The surface under the binder is built mostly of loops. One stretch carries aromatic, polar and acidic side chains (His16 to Ser21, Tyr23, Glu24, and then Glu34 and Asn35), a second runs from the basic Arg59 and Lys60 to Ile65, and a third, from Gly89 to Ile100, is rich in glycine and alanine and leaves much of its backbone exposed. The target is DNA polymerase III PolC-type from Flavonifractor plautii, and the sequence shown may be only one domain of it. PolC enzymes replicate the chromosome in many Gram-positive bacteria.

Target: MTTLEVCYEFYLRGFHFDTISIYESEATKFKVTENGLLPPFTAVHGLGETAAIDTVEKRKKKTFISIEEFSMCCNKLSKTHIEQLKKLGAFAGMAETSQITLF

The binder is an antibody Fv with two chains, VH and VL, each numbered sequentially from its first residue.

Starting design: VH: EVQLVESGGGLVQPGGSLRLSCATSGYDFDLYYTHWVRQAPGKGLEWVASIKVGIEKTNYNQRFKGRFTISLDKSKRTAYLQMNSLRAEDTAVYYCASSLHRYFLYWGQGTLVTVSS VL: DIQMTQSPSSLSASVGDRVTITCRASQSLSDDLNRYLHWYQQKPGKAPKVLISYVASLQSGVPSRFSGSGSGTDFTLTISSLQPEDFATYYCQHSYNGLNTFGQGTKVEIK

The predicted pose of the binder on its target:
Amino acid sequence: MTTLEVCYEFYLRGFHFDTISIYESEATKFKVTENGLLPPFTAVHGLGETAAIDTVEKRKKKTFISIEEFSMCCNKLSKTHIEQLKKLGAFAGMAETSQITLF
Amino acid sequence: EVQLVESGGGLVQPGGSLRLSCATSGYDFDLYYTHWVRQAPGKGLEWVASIKVGIEKTNYNQRFKGRFTISLDKSKRTAYLQMNSLRAEDTAVYYCASSLHRYFLYWGQGTLVTVSS
Amino acid sequence: DIQMTQSPSSLSASVGDRVTITCRASQSLSDDLNRYLHWYQQKPGKAPKVLISYVASLQSGVPSRFSGSGSGTDFTLTISSLQPEDFATYYCQHSYNGLNTFGQGTKVEIK
Repeated sequence: MTTLEVCYEFYLRGFHFDTISIYESEATKFKVTENGLLPPFTAVHGLGETAAIDTVEKRKKKTFISIEEFSMCCNKLSKTHIEQLKKLGAFAGMAETSQITLF
Repeated sequence: EVQLVESGGGLVQPGGSLRLSCATSGYDFDLYYTHWVRQAPGKGLEWVASIKVGIEKTNYNQRFKGRFTISLDKSKRTAYLQMNSLRAEDTAVYYCASSLHRYFLYWGQGTLVTVSS
Repeated sequence: DIQMTQSPSSLSASVGDRVTITCRASQSLSDDLNRYLHWYQQKPGKAPKVLISYVASLQSGVPSRFSGSGSGTDFTLTISSLQPEDFATYYCQHSYNGLNTFGQGTKVEIK
């Protein structure tokens, strides 16, 4: 049973999920919050435990200016994982890059 | 295009009541939080209330002592702020805002509430 | 209850100046997520707009002359080279456990 199938079963039982967050989601475990369950990084299809743990360790040491910086720092995440995180809302309105297009 | 449009502001006497509306479009209403944030003339921002739309879970600024209630009509993609026992210090522009995470990503234009005899 | 205090309350600066605005928490934020600090810009007659989330993360469309930093109790918003369009009031905001607190604001005036 995949992590997504487990999430669907929780939804059917009346549990609600919060949006996966690059700063708040745990590596492998759902976090119980006042607003429901916060999915782990391993809830992303094809994102394994090693990559998830590395991401959590990397974020402990800094905040990321942009999605580009996140992707470069969390280098066990593939381009596909970054695109999945974008679609899931993990970055919200965060800038793609730190470079100014007008300069 | 994301839009939040507040309405229902106006002049009301102290002790009166008023209900504000926030009509939303252009995003998944059920996935986001909806908030009310107010700003008294010449003053700073003050958070009033929030609701996680999908589960209808509310959080309130304790300063309002249960006078204000946030609610929803999901079929209209609309949030409300019921304000009771209004006081002069409640005079402010009331903004509707939405968030996916812990910061207010989208904002409406605000609606003015004036509490005055 | 965490209170956020901004300084200065207002400032005047020239185009091209480096401007720093601080936001101080009334108690130390937890190591886990002292990152729940966000910055907003509000121009006269307009709604606020988020500039920076989670201390340092730049929002889309915001110029890179804006930057944020800090930890513990002290956080800063820096404008590396002030532009005429940066005339505005700036707010920090902290979110914890479903509760939200704004700083009192810092008005930036361009000379």

All structures and binding outcomes here are computed, not measured.

In the starting complex, VH covers the first stretch. Its Lys52 and Arg102 form salt bridges with the target's Asp18 and Glu24, and its Leu100 and His101 sit against Thr19. VL covers the other two, with Leu58 and Ser60 pairing backbone to backbone with the target. Each mutant below is made from the incumbent, the best design so far.

The first mutant changes leucine 58 of VL to phenylalanine. Leu58 pairs through its backbone with the target's Ile65 and Ala95, and its side chain rests against Ile65. Should this mutation be adopted, the target is predicted to be held more weakly, so the incumbent stays. Phe58 keeps both backbone hydrogen bonds but loses the side-chain contact with Ile65. The larger, flat ring probably suits this spot less well than leucine.

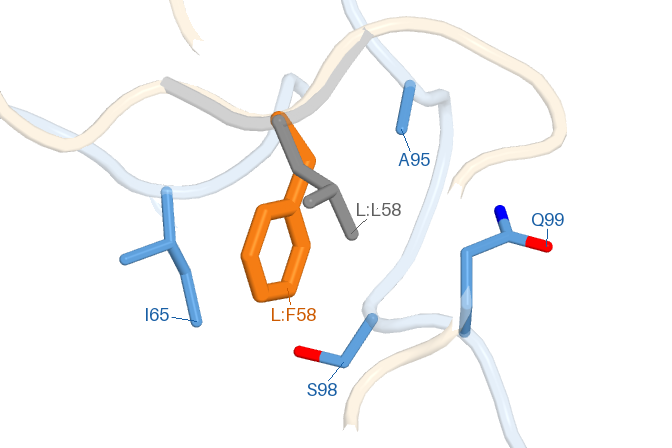
Close-up of leucine 58 to phenylalanine in VL, with the old side chain gray, the new one orange and the target's Ile65, Ala95, Ser98 and Gln99 blue. Only one of the repeated predictions is pictured each time, with dashes for its possible hydrogen bonds; some don't hold up in repeat predictions, and the text doesn't count them.

Next comes arginine 102 of VH to tyrosine. Arg102 lies along the target's Glu24 and forms a salt bridge with it. The modeled complex suggests that this mutation, versus the incumbent, greatly loosens binding to the target; the incumbent is kept. The model cannot place Tyr102 with any certainty. Tyrosine has no positive charge to offer Glu24, which is the likely reason.

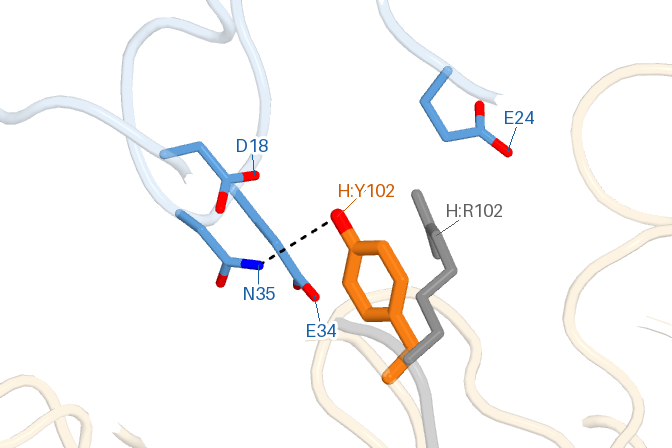
Close-up of arginine 102 to tyrosine in VH, with the target's Asp18, Glu24, Glu34 and Asn35.

The next mutant carries alanine 56 of VL to methionine. Ala56 makes a small contact with the target's Thr63. Following this mutation, the binder is predicted to bind the target more weakly, and the incumbent stands. Met56 still touches Thr63 and reaches Ile65 as well, so the contacts do not explain the loss. The longer side chain may cost more here than its extra contact returns.

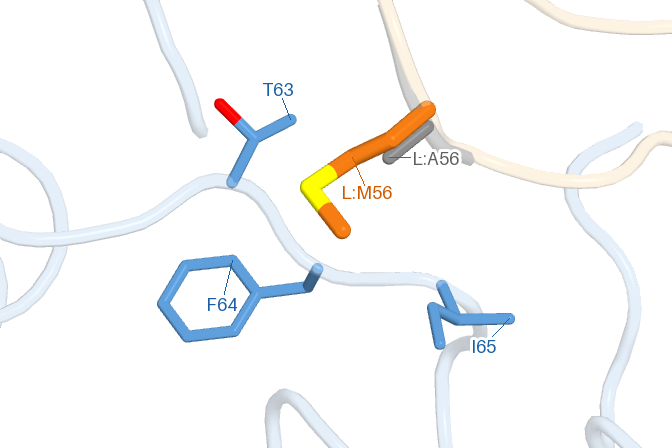
Close-up of alanine 56 to methionine in VL, with the target's Thr63, Phe64 and Ile65.

Histidine 101 of VH now becomes methionine. His101 sits against the target's Thr19 and Ser21, and its side chain hydrogen-bonds to the backbone of Gly89. Should this mutation be adopted, the target is predicted to be held far more weakly, and the incumbent remains. Met101 rests on Ser21, Ala90 and Ala92 instead. Elsewhere in VH, Tyr33 and Lys52 lose their bonds to Asp18, and Arg102 loses its packing against Glu24. Methionine's nonpolar side chain cannot replace the hydrogen bond to Gly89, which probably accounts for part of the drop.

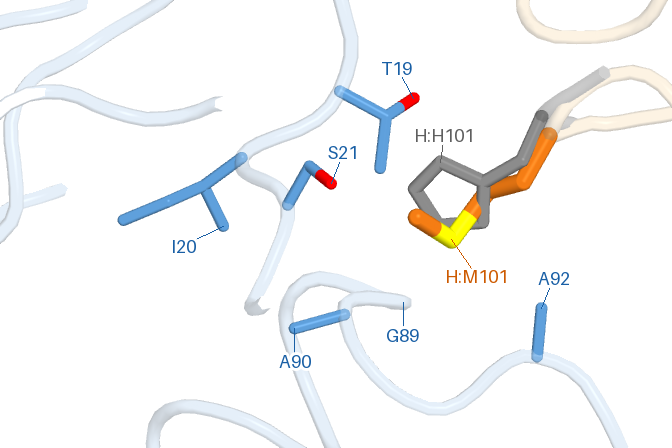
Close-up of histidine 101 to methionine in VH, with the target's Thr19, Ile20, Ser21, Gly89, Ala90 and Ala92.

In the next mutant, tyrosine 103 of VH goes to glutamine. Tyr103 only grazes the target's Phe91, Ala92 and Gly93. The modeled complex suggests that this mutation, versus the incumbent, greatly loosens binding to the target, so it is not carried forward. Yet Gln103 gains a hydrogen bond to the backbone of Ala92, while VH Tyr33 loses its bond to Asp18. The gained contact runs against the outcome; the missing aromatic bulk may matter more than the new bond.

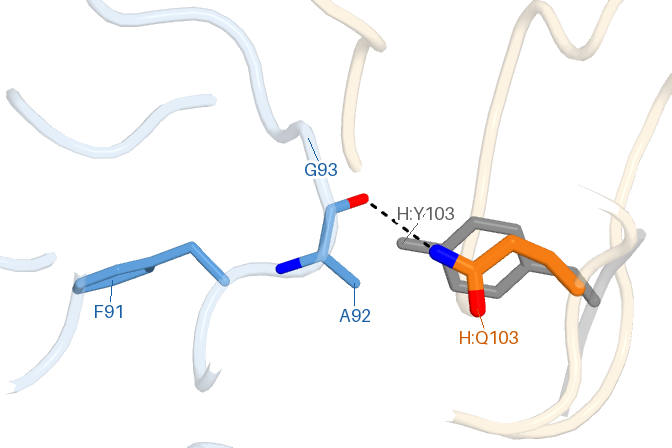
Close-up of tyrosine 103 to glutamine in VH, with the target's Phe91, Ala92 and Gly93.

The mutation after that is leucine 100 of VH to histidine. Leu100 presses its greasy side chain against the target's Thr19 and Gly89. Following this mutation, the binder is predicted to bind the target far more weakly, and the incumbent stays. His100 has no reliable position in the model. Its polar ring is probably a poor substitute for leucine's nonpolar one at this contact.

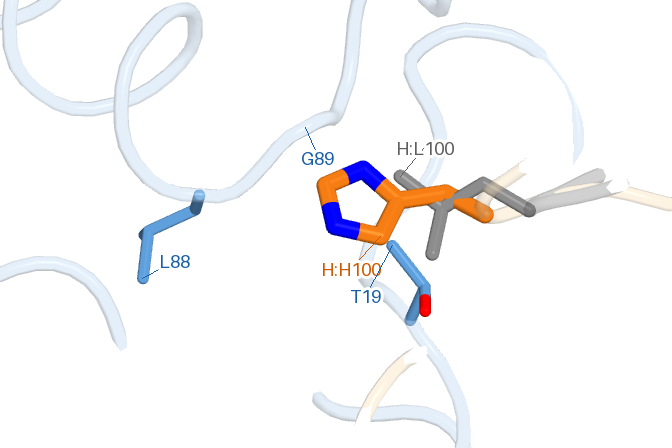
Close-up of leucine 100 to histidine in VH, with the target's Thr19, Leu88 and Gly89.

Leucine 31 of VH is changed to tyrosine. Leu31 is at the edge of the interface, just reaching the target's Thr19. Should this mutation be adopted, the target is predicted to be held about equally tightly, and the incumbent is retained. Tyr31 also just reaches Thr19. In VL, Arg35 gains contact with the target's Arg59, and Ser64 gains a hydrogen bond to the backbone of Gln99, with no visible benefit. The unchanged local contact fits the flat result.

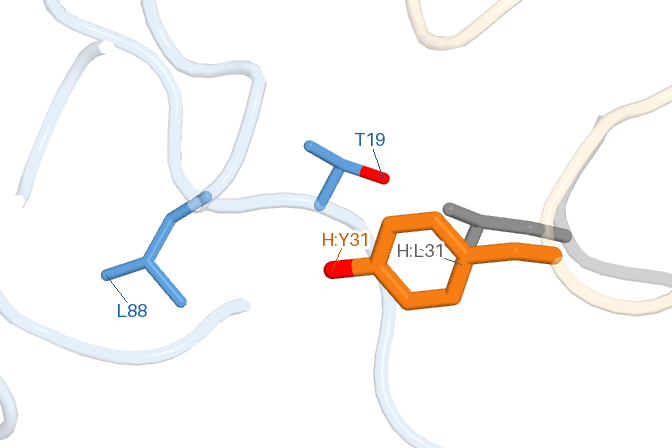
Close-up of leucine 31 to tyrosine in VH, with the target's Thr19 and Leu88.

Then tyrosine 54 of VL is changed to serine. Tyr54 lies against the target's Tyr23 and hydrogen-bonds to Glu24. The modeled complex suggests that this mutation, versus the incumbent, loosens binding to the target, so Tyr54 is kept. Ser54 still meets Tyr23 but no longer bonds to Glu24. In VH, Tyr33 and Lys52 lose their bonds to Asp18, and Arg102 loses its packing against Glu24. Serine is probably too small to do tyrosine's work here.

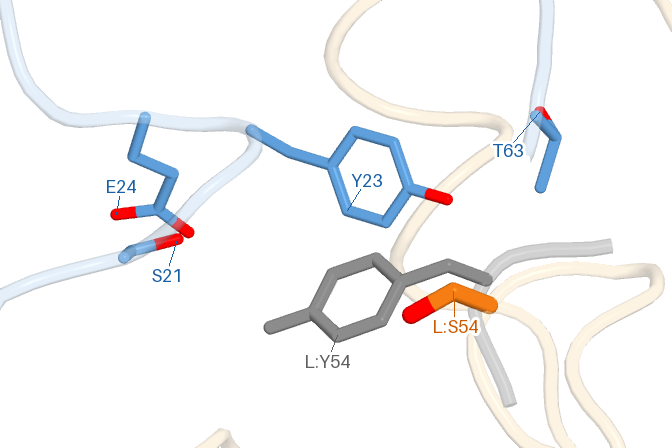
Close-up of tyrosine 54 to serine in VL, with the target's Ser21, Tyr23, Glu24 and Thr63.

Position 31 of VH comes up again, this time as leucine 31 to glutamine. The old leucine still does no more than graze Thr19. Following this mutation, the binder is predicted to bind the target more strongly, and the mutant becomes the incumbent. Gln31 hydrogen-bonds to Thr19 and to the backbone of Phe17. A polar side chain that finds partners on this polar edge is the likely gain; the tyrosine tried here earlier found none.

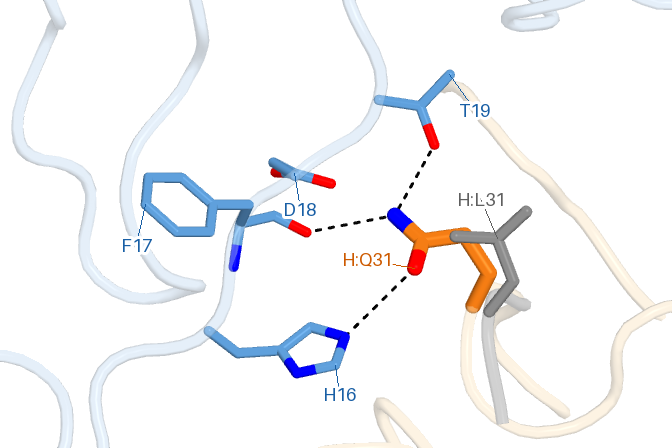
Close-up of leucine 31 to glutamine in VH, with the target's His16, Phe17, Asp18 and Thr19.

The next mutant has two VH mutations, leucine 100 to phenylalanine and arginine 102 to tryptophan. Leu100 rests on the target's Thr19 and Gly89, and Arg102 holds Glu24 through its salt bridge. Should both be adopted, the target is predicted to be held far more weakly, and the incumbent, with Gln31, stays. Neither new side chain is placed with confidence. Tryptophan lacks arginine's charge, which may explain part of the loss, but the pair cannot be separated.

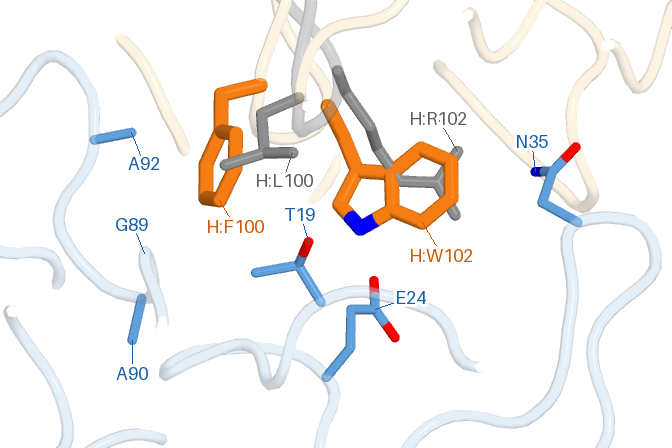
Close-up of leucine 100 to phenylalanine and arginine 102 to tryptophan in VH, with the target's Thr19, Glu24, Asn35, Gly89, Ala90 and Ala92.

Tyrosine 33 of VH is now changed to lysine. In the incumbent, Tyr33 lies against the target's Asn35 and hydrogen-bonds to it. The modeled complex suggests that this mutation, versus the incumbent, tightens binding to the target, and Lys33 is carried forward. Lys33 makes the same contacts with Asn35. Its VH neighbor Lys52 moves onto Asn35 too, giving up its salt bridge with Asp18. The contacts alone do not explain the gain, though a positive charge plausibly suits a patch that holds Asp18 and Glu34.

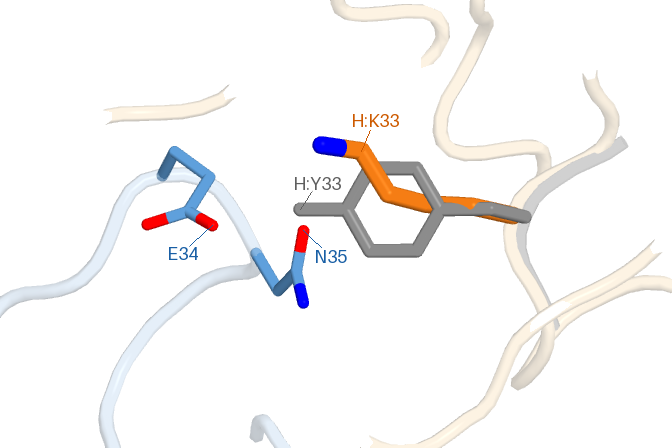
Close-up of tyrosine 33 to lysine in VH, with the target's Glu34 and Asn35.

Another pair follows, glycine 54 of VH to alanine and glutamine 59 of VL to leucine. Gly54 hydrogen-bonds to the target's His16 through its own backbone, and Gln59 skims the stretch from Ala92 to Ala95. Following these mutations, the binder is predicted to bind the target more strongly, and both join the incumbent. Ala54 now rests against His16, and Leu59 settles on Gly93. Added nonpolar contact may help at either site, but the two changes came together and neither can claim the credit.

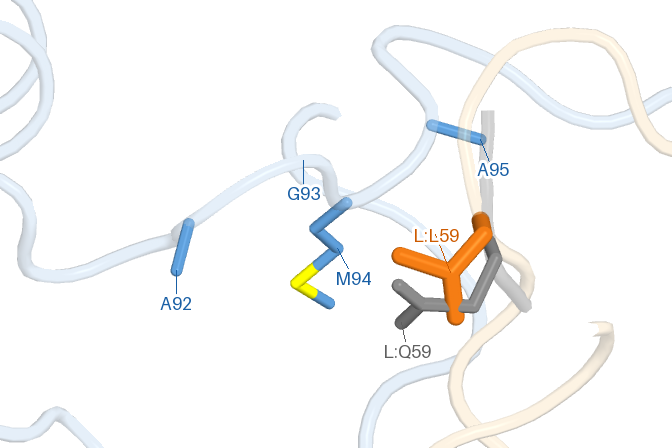
Close-up of glutamine 59 to leucine in VL, with the target's Ala92, Gly93, Met94 and Ala95.

The next pair is histidine 101 of VH to tyrosine and arginine 35 of VL to lysine. His101 touches Thr19 and Ser21 and bonds to the backbone of Gly89. Arg35 lies against the target's Tyr23 and bonds to the backbone of Arg59, despite the like charge nearby. Should both be adopted, the target is predicted to be held far more weakly, and the incumbent is unchanged. Tyr101 actually gains bonds, to the backbones of Thr19, Ile20 and Gly89, while Lys35 just reaches Thr63. VH Leu100 loses Gly89 and Ala92, and VL Ala56 loses Thr63. Arginine's lost contacts may weigh most, but the pair hides each share.

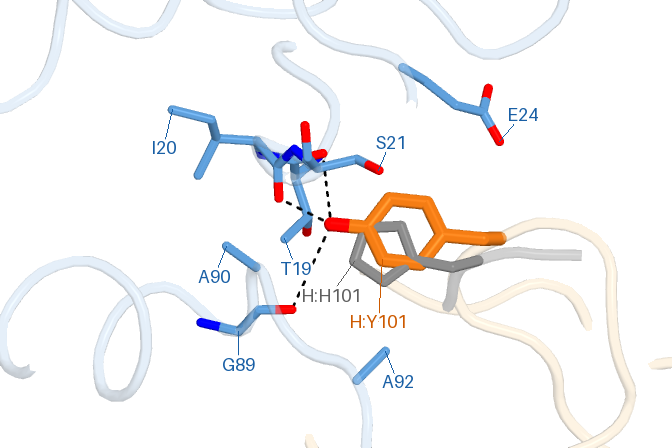
Close-up of histidine 101 to tyrosine in VH, with the target's Thr19, Ile20, Ser21, Glu24, Gly89, Ala90 and Ala92.

Two more mutations are tried together, tyrosine 103 of VH to arginine and leucine 59 of VL to proline. In the incumbent, Tyr103 hydrogen-bonds to the backbone of Ala92, and Leu59 lies on Gly93. The modeled complex suggests that the pair, versus the incumbent, greatly loosens binding to the target, and neither is kept. Arg103 still bonds to the Ala92 backbone, but Pro59 has no lasting contact with the target, and VH Leu100 again loses Gly89 and Ala92. Losing the aromatic ring at 103 may hurt, as it may have with glutamine, but the shares remain unknown.

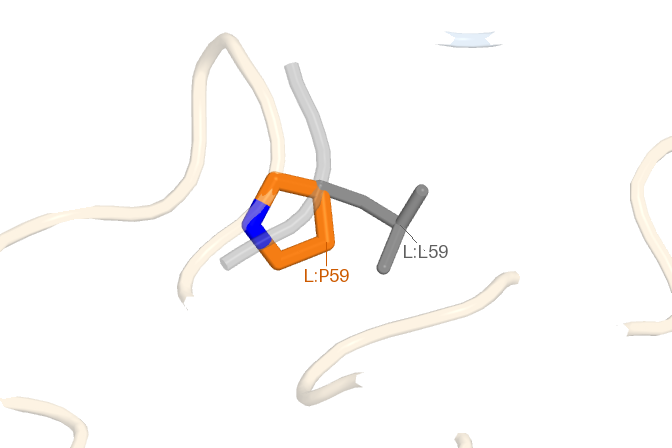
Close-up of leucine 59 to proline in VL, with the old binder laid onto the new pose and no target residue near enough to be drawn.

Finally, leucine 105 of VH is changed to proline. Leu105 makes only marginal contact with the target's Ala92 and Gly93. Following this mutation, the binder is predicted to bind the target more weakly, and the incumbent stands. Pro105 holds no lasting contact, and VH Leu100 loses its touch on Ala92. So slight a contact explains little by itself; the smaller side chain may support its surroundings less well.

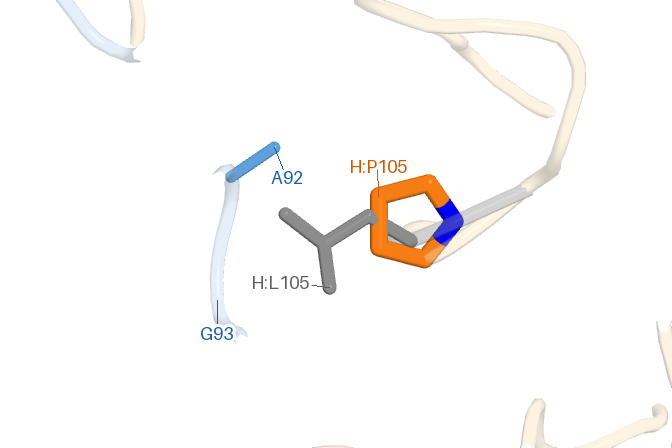
Close-up of leucine 105 to proline in VH, with the target's Ala92 and Gly93.

The best design is therefore the incumbent with Gln31, Lys33 and Ala54 in VH and Leu59 in VL. It is predicted to bind far more strongly than the start, and its modeled interface is confident. There, Lys33 also forms a salt bridge with the target's Glu34, and Gln31 adds a hydrogen bond to His16.

Final design: VH: EVQLVESGGGLVQPGGSLRLSCATSGYDFDQYKTHWVRQAPGKGLEWVASIKVAIEKTNYNQRFKGRFTISLDKSKRTAYLQMNSLRAEDTAVYYCASSLHRYFLYWGQGTLVTVSS VL: DIQMTQSPSSLSASVGDRVTITCRASQSLSDDLNRYLHWYQQKPGKAPKVLISYVASLLSGVPSRFSGSGSGTDFTLTISSLQPEDFATYYCQHSYNGLNTFGQGTKVEIK

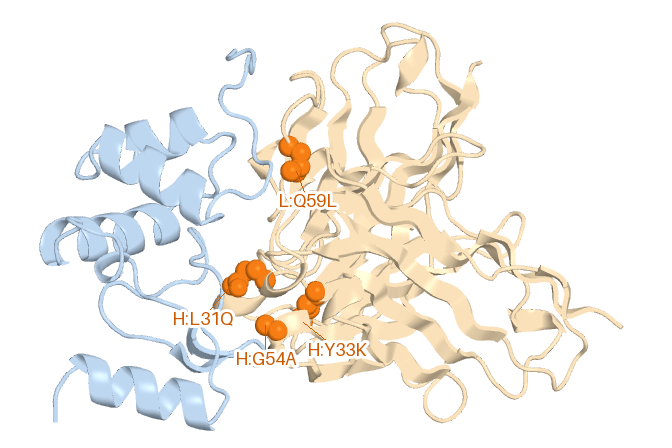
The whole final complex, with the target pale blue, the binder pale orange and the side chains that differ from the start shown as orange spheres.

For this target, the predictions favor a binder that meets the acidic patch with positive charge. At VH 102 they favor arginine facing Glu24: tyrosine alone does badly, and tryptophan does badly alongside a second change. At VH 33 lysine is favored over tyrosine, near Glu34 and Asn35. VH 31 wants a polar side chain that finds partners around Phe17 and Thr19, as glutamine does and tyrosine does not.

At the center, VH Leu100 is best left alone. Histidine fares badly there, and phenylalanine was seen only beside the loss of Arg102. VH His101 is also favored, clearly over methionine and less certainly over tyrosine. VH Tyr103 seems to need its aromatic ring, since glutamine fails even with a new hydrogen bond, though arginine was tested only in a pair. VH Leu105 is better kept than made proline.

On the VL side, the predictions favor leucine at 58, tyrosine at 54 and small alanine at 56. Arg35 is probably worth keeping, and leucine at 59 and alanine at VH 54 look useful, but all three were judged only in pairs. What to avoid is removing charge opposite Glu24, trading snug side chains for bulkier ones at VL 56 and 58, and counting a new hydrogen bond as a gain in itself.